The target is a bacterial protein of the RidA family, and the binder is an 80-residue minibinder.

Target sequence: MSQKETSTGNHQKKLINPAGTEVIYDSMQFSQAVQVGGMIWISGQVGMNEKFEMAEGIEAQTRQAFINLKRVLDEAGGSLEDIVELVTYHLSMSDMRKFAKVKSEFFPDNYPAWTAIGINELVLPGLLVEIRATAVITKLM

Starting binder: SRLERELKAYARRKLRAGSTKDLVRRDELPGVEVTPEEDDGRDVLHLVGFMFDVSEDDRLRLVILHVDIATGETRRKGVY

The predicted pose of the binder on its target:
């Protein structure tokens, strides 16, 4: 560790909030991700873009949620390859085939752990899926 | 900056007005995002705010407006 800062950051939470997400942090009082050492806990990502426009349909929402997840990881200095666990929440389990098809575009190999759960609703009307992830960036450990 | 604070205050007023056109007062959360962008060839401010809708058992609402920079005309882009 080449830093001269003597007591900061070793076990502190590092808050990850990519540009354009400040309104969420300020309004709902949570970060897009929190990093401690090499571990990153990533808040659930949904099918809304940086301008909070909701994508239409499960394929578009799934793709957007993974794009958002990638942006959070990029901000933390990681990548989708660092994900060790996905927990996904689905309004309709009948969407699973289309969801999985899109997911395969973002995880071509070295697949993370995955739990998929059916739920009654998400925080905003029109949302179809939410993706929560945990990552480990070994190069930062 | 003073200009940034004034723009955000303006944005909050626009979001509140846009979200309450149905005669229902909505309590807003503190954050407002304001971003310049282009919509259908027009320069606009992209305003985003989270609010609780008291008429819907305090359900969270997300309100998105575009405000035409040249004319001040406001267009709802989304209410979720």
């Amino acid at each position: 560790m080449s830093q001269k800062e003597t007591s900061t950051g070793n076990h502190q939470k590092k808050l990850i909030n990519p540009a354009g997400t400040e309104v969420i942090y300020d309004s709902m009082q949570f970060s897009q991700a929190v990093q401690v050492g090499g571990m990153i806990w990533i808040s659930g990502q949904v099918g809304m873009n940086e301008k909070f426009e909701m994508a239409e349909g499960i394929e578009a929402q799934t793709r957007q949620a993974f794009i958002n997840l990638k942006r959070v990881l990029d901000e933390a200095g990681g990548s989708l390859e660092d994900i060790v666990e996905l927990v996904t929440y689905h309004l309709s389990m009948s969407d699973m085939r289309k969801f999985a098809k899109v997911k395969s575009e973002f995880f071509p190999d070295n697949y993370p752990a995955w739990t998929a759960i059916g739920i009654n609703e998400l925080v905003l009307p029109g949302l179809l899926v939410e993706i929560r992830a945990t990552a480990v960036i070994t190069k930062l450990m | 900056s003073r200009l940034e604070r004034e723009l955000k205050a303006y944005a909050r007023r626009k979001l509140r007005a846009g979200s309450t056109k149905d005669l229902v007062r909505r309590d807003e959360l503190p954050g407002v995002e304001v971003t310049p962008e282009e919509d259908d060839g027009r320069d606009v401010l992209h305003l985003v705010g989270f609010m609780f809708d008291v008429s819907e058992d305090d359900r969270l609402r997300l309100v998105i407006l575009h405000v035409d920079i040249a004319t001040g005309e406001t267009r709802r882009k989304g209410v979720y």

The site on the target combines a helical stretch (V23, I24, D26, S27, M28) with loops spanning M48 to M54 and E121 to P125. The binder faces it with four strands and a loop. Every structure and effect on binding described here comes from computation, not experiment. Each step makes swaps in the template, the best design so far.

## Step 1

Binder L29 rests on target S27, V48 touches target F52, and R59 forms a salt bridge with target E121. What does L29->Q/V48->F/R59->S do?

It is predicted to impair binding severely, and no reliable pose emerges. Crowding or the missing charge could be responsible.

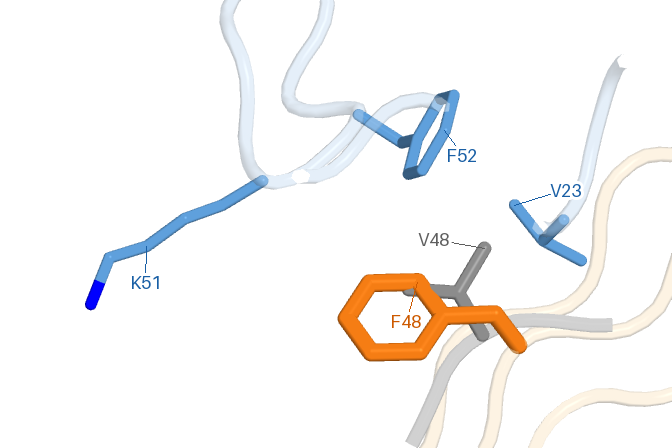
V48->F near target V23, K51 and F52, with the old side chain gray, the new one orange and target residues blue. In every panel, a dashed line is a polar contact in that particular model; the discussion ignores those that don't recur across predictions.

## Step 2

Binder E37 pairs with target K51, while L62 lies against target M48, F52 and L124. Does E37->Q/L62->N matter?

Predicted binding hardly moves, and the template stays. The salt bridge goes, N62 keeps only target L124, and binder G31 loses its backbone hydrogen bond to target S27. Apparently none of the lost contacts is essential.

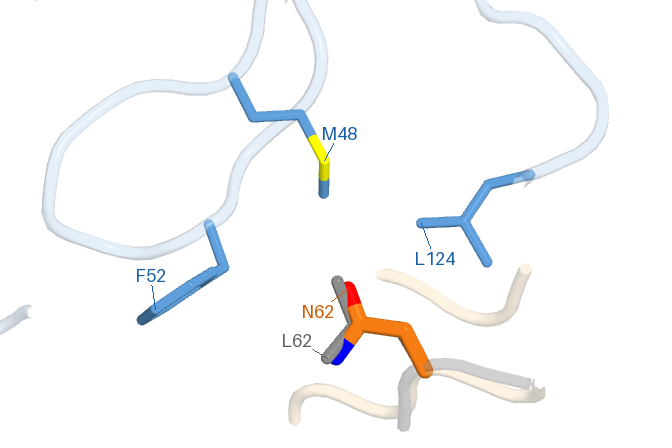
L62->N beside target M48, F52 and L124.

## Step 3

Binder H46 hydrogen-bonds to the backbone of target K51, F50 covers target V23, I24, S27 and F52, and R61 grazes target L124. How does H46->W/F50->I/R61->I fare?

The prediction is about level, so the template stands. W46 trades the hydrogen bond for contact with target F52, and I50 meets target V23, I24 and M28. New packing may offset what is lost.

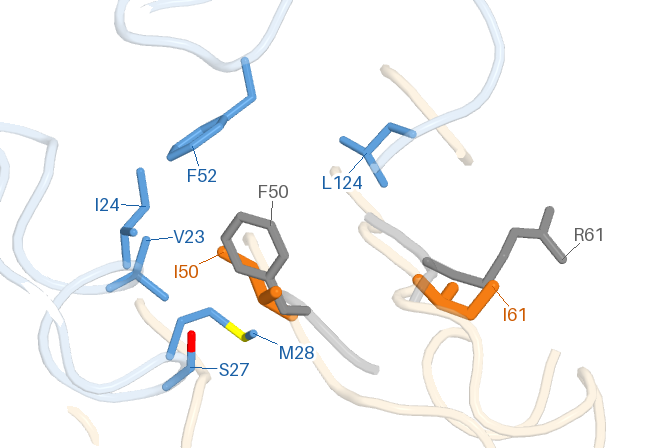
F50->I/R61->I with target V23, I24, S27, M28, F52 and L124.

## Step 4

Binder V32 brushes target V23, and E37 pairs with target K51. What comes of two aromatic rings, V32->F/E37->Y?

They are expected to hurt binding. The binder's placement becomes too uncertain to show why.

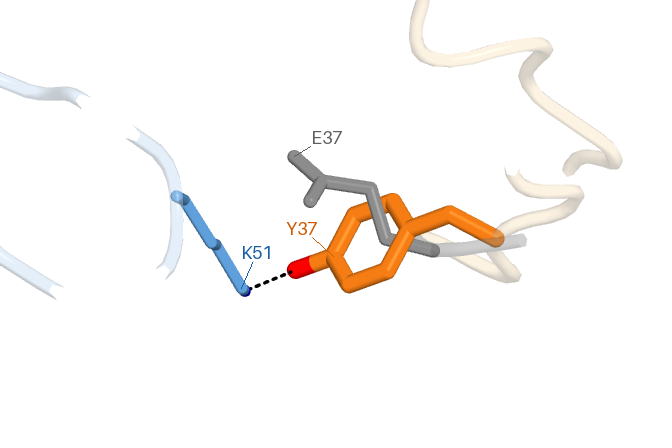
E37->Y beside target K51.

## Step 5

Binder L29 and F50 both touch the target helix at S27. What if both grow, through L29->F/F50->Y?

The result is a predicted loss, with no trustworthy pose. Added bulk may fit poorly against the helix.

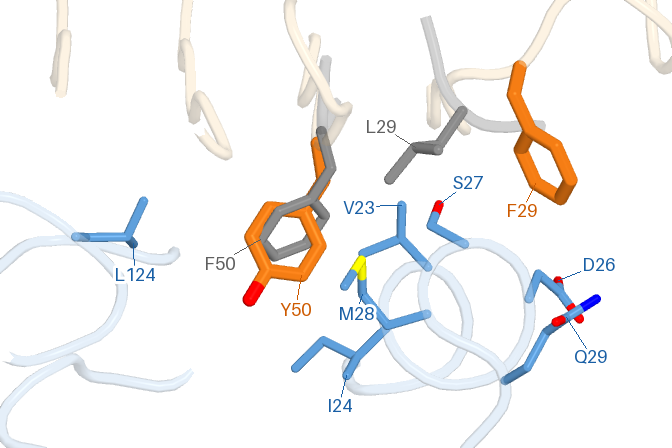
L29->F/F50->Y with target V23, I24, D26, S27, M28, Q29 and L124.

## Step 6

Binder G18, in a helix, has no lasting target contact, whereas H46 bonds to the backbone of target K51. What follows from G18->A/H46->R?

This is predicted to improve binding and becomes the template. R46 keeps the bond despite the neighboring positive charge, and binder E33 no longer sits close to the like-charged target E22. Alanine may also steady the helix, so the credit cannot be assigned.

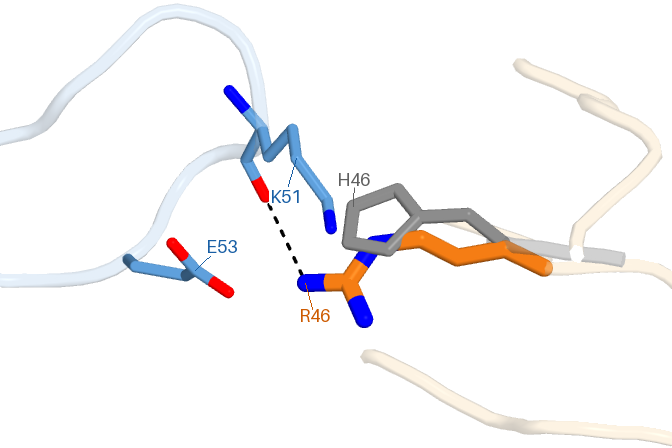
H46->R near target K51 and E53.

## Step 7

Binder E37 pairs with target K51, F50 covers the target helix, and R61 skims target L124. What about E37->Q/F50->Q/R61->Y?

A large loss is predicted, and the pose is unresolved. Since Q37 is tolerated in step 2, polar Q50 facing hydrophobic target V23 and I24 is a likelier cause.

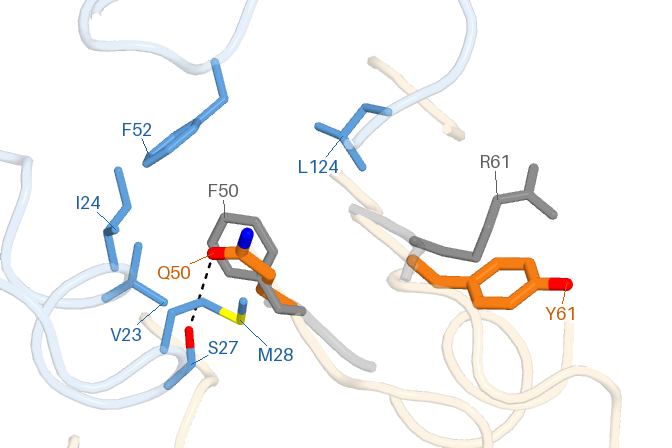
F50->Q/R61->Y with target V23, I24, S27, M28, F52 and L124.

## Step 8

Binder F50 touches target V23, I24 and S27, R59 pairs with target E121, and I64 meets target F52. Where does F50->L/R59->H/I64->L lead?

It is expected to hurt greatly. L50 still reaches the helix, but the salt bridge disappears, L64 makes only glancing contact, and binder L29 and G31 release target S27. These losses probably add up.

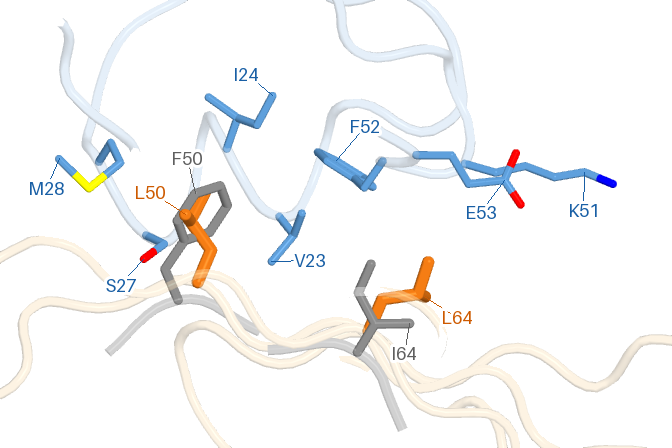
F50->L/I64->L with target V23, I24, S27, M28, K51, F52 and E53.

## Step 9

Binder E33 touches target V23, E37 pairs with target K51, and L60 nestles among target M28, V123 and L124. How does E33->R/E37->I/L60->A turn out?

The swaps are predicted to impair binding. R33 gains a salt bridge to target D26, but I37 loses contact, A60 scarcely reaches its neighbors, and the binder loop leaves target S27. Alanine is probably too small for that hydrophobic patch.

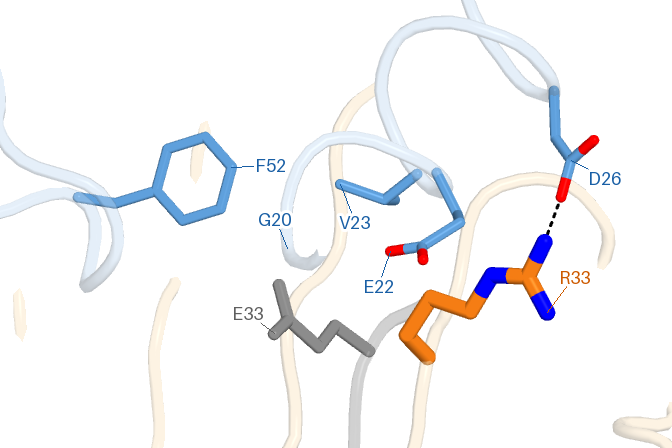
E33->R near target G20, E22, V23, D26 and F52.

## Step 10

Binder F50 covers the target helix, and L62 touches target M48, F52 and L124. What happens when both shrink, in F50->T/L62->V?

A predicted loss follows. T50 hydrogen-bonds to target S27 but gives up target V23 and I24, while V62 misses target M48. Given the tolerance for N62, losing the ring seems the greater cost.

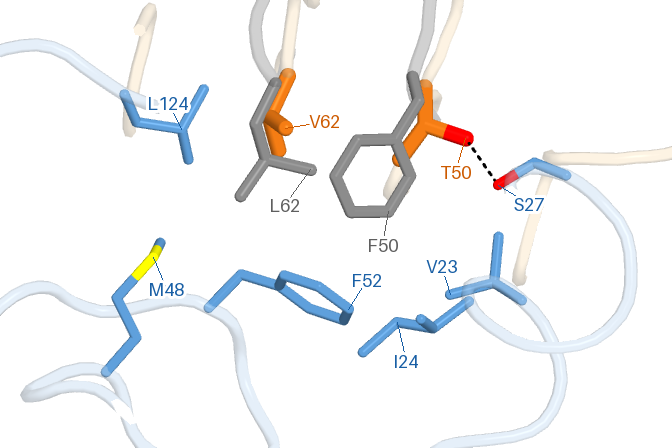
F50->T/L62->V with target V23, I24, S27, M48, F52 and L124.

## Step 11

Binder D43 and L47, on the second strand, make no stable target contact. Does D43->P/L47->V change anything?

It is expected to help, and both swaps enter the template. Neither new residue engages the target, so contacts do not explain the gain.

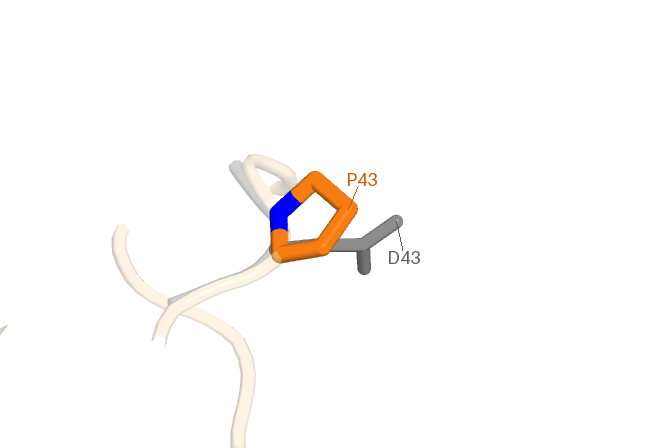
D43->P, with no target residue near enough to draw.

## Step 12

The backbone of binder G31 hydrogen-bonds to target S27. What does G31->Y bring?

It brings a predicted loss. Y31 leans on target D26, but the bond is gone. Glycine may allow a loop shape that tyrosine resists.

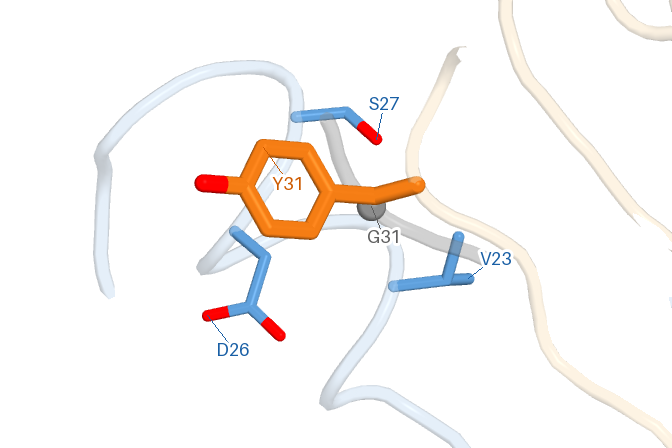
G31->Y beside target V23, D26 and S27.

## Step 13

Binder V32 only grazes target V23. How does the larger V32->W do?

The swap is expected to hurt. Tryptophan finds little to touch, and the bond to target S27 shifts from binder G31 to P30, suggesting a displaced loop.

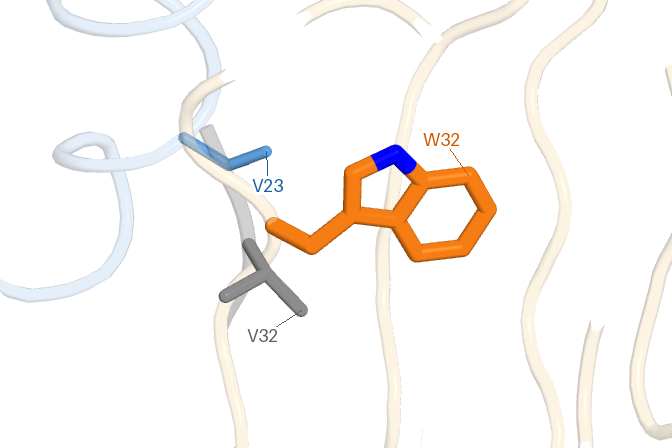
V32->W near target V23.

## Step 14

Binder P30 skims target D26 and S27, E33 touches target V23, and F50 covers target V23, I24 and S27. What results from P30->A/E33->I/F50->Y?

The predicted loss is large. A30 bonds to target S27 through its backbone, I33 keeps target V23, and Y50 exchanges target S27 for F52. These contacts explain little, though burying tyrosine's hydroxyl may be costly.

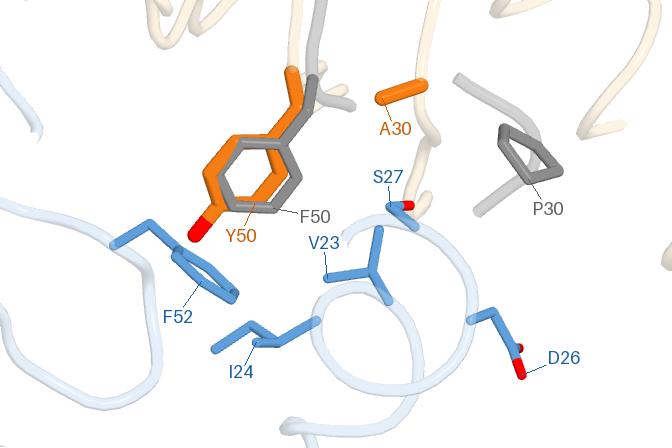
P30->A/F50->Y with target V23, I24, D26, S27 and F52.

## Step 15

Binder V32 brushes target V23, and I64 rests against target F52. What is the effect of V32->K/I64->V?

It is predicted to impair binding sharply. Without a dependable pose, a disturbed loop and thinner packing are only guesses.

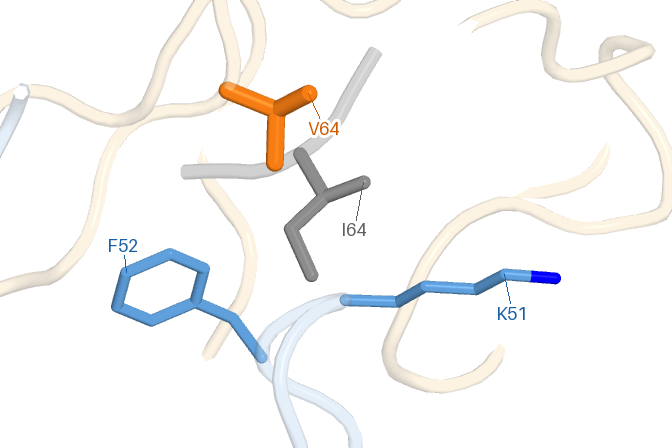
I64->V near target K51 and F52.

## Step 16

Binder L29 touches target S27, E37 pairs with target K51, and L62 meets target M48, F52 and L124. How about L29->Y/E37->Q/L62->I?

Essentially no change is predicted, and the template is kept. I62 retains all three partners, Y29 adds target M28, and binder R46 pairs with target E53, perhaps compensating for the lost salt bridge.

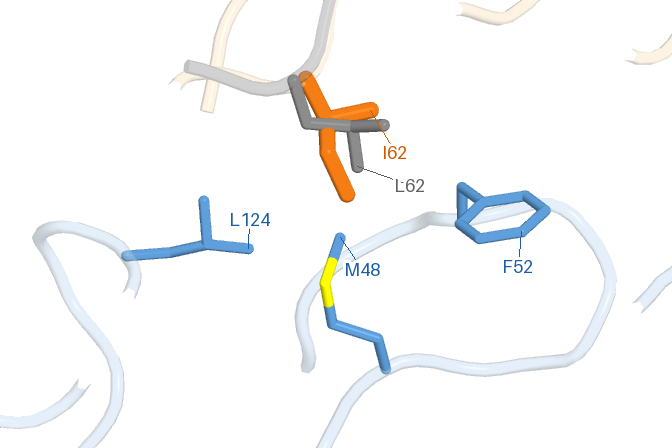
L62->I beside target M48, F52 and L124.

## Step 17

Binder E37 forms a salt bridge with target K51. What does shortening it by one carbon, E37->D, do?

This is a predicted gain and updates the template. The bridge survives, binder R59 and R61 now touch target P125, and L60 leaves target V123. The shorter acid may let the sheet settle differently.

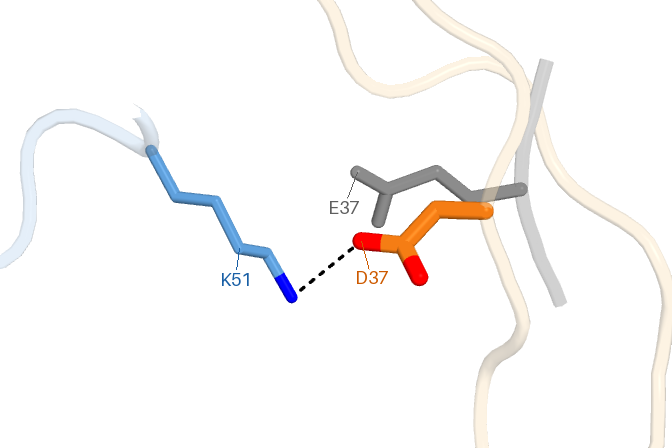
E37->D beside target K51.

## Step 18

Binder F50 covers target V23, I24, S27 and M28, while R59 engages target E121 and P125. What comes of F50->Y/R59->Y?

The pair is expected to hurt badly. Y50 loses target V23, and Y59 cannot form the salt bridge. Either could contribute.

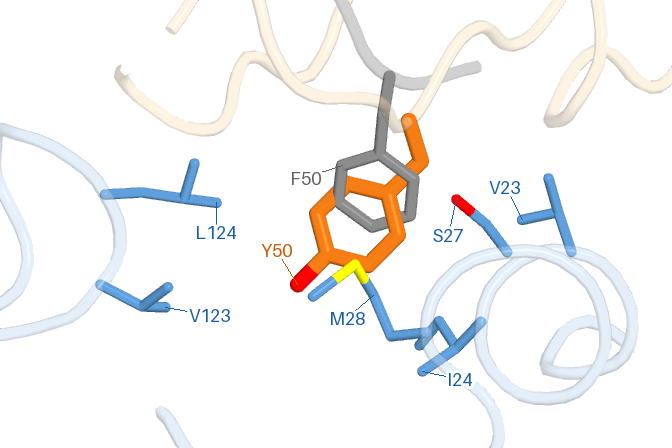
F50->Y with target V23, I24, S27, M28, V123 and L124.

## Step 19

Binder E6 and R25 have no persistent target contact, while E33 touches target G20 and V23 near the acidic target E22. How does E6->L/R25->Y/E33->K fare?

It is predicted to improve binding and is carried forward. K33 adds contact with target F52 and a hydrogen bond to the backbone of target E50, while binder L29 gains a backbone bond to target S27. Relief of charge repulsion plausibly helps, though the other two swaps may contribute.

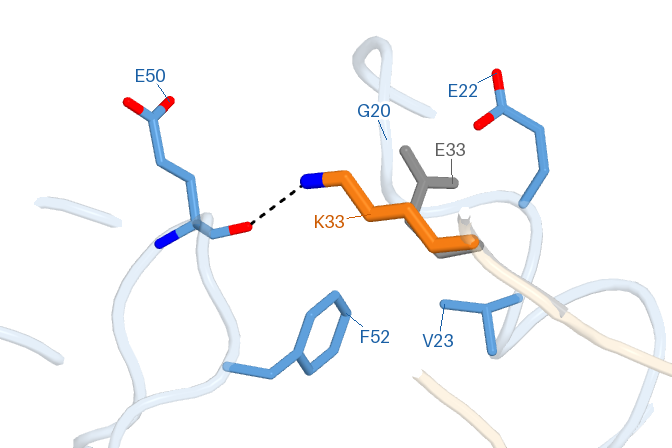
E33->K among target G20, E22, V23, E50 and F52.

## What the predictions favor

The best design overall: SRLERLLKAYARRKLRAASTKDLVYRDELPGVKVTPDEDDGRPVLRVVGFMFDVSEDDRLRLVILHVDIATGETRRKGVY

It carries E6->L/G18->A/R25->Y/E33->K/E37->D/D43->P/H46->R/L47->V, for a large predicted gain over the start.

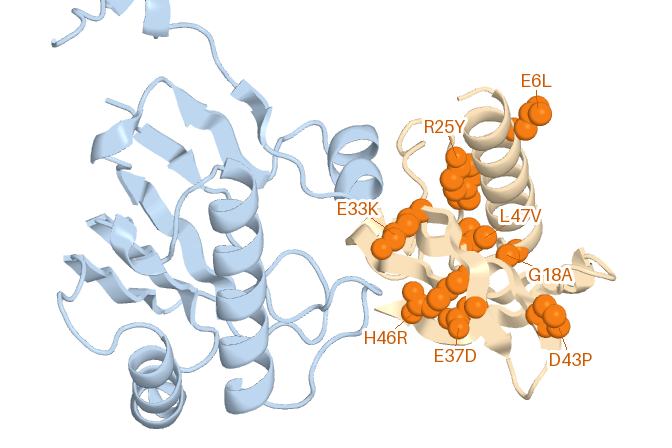
The final complex, with the target pale blue, the binder pale orange and changed side chains as orange spheres.

The predictions favor a hydrophobic center, with binder F50 on the target helix, L60 against target M28 and L124, and V48, L62 and Y80 along the target loop bearing M48 and F52. Around it they favor polar partners: binder K33 for the backbone of target E50, D37 and R46 for target K51, and R59 for target E121. Binder positions 37 and 62 tolerate some variety.

The clearest things to avoid are large aromatics at binder G31 and V32, each a predicted loss alone. Polar residues or tyrosine at binder position 50, and replacements of R59, L60 or I64, also accompany predicted losses, though always alongside other swaps.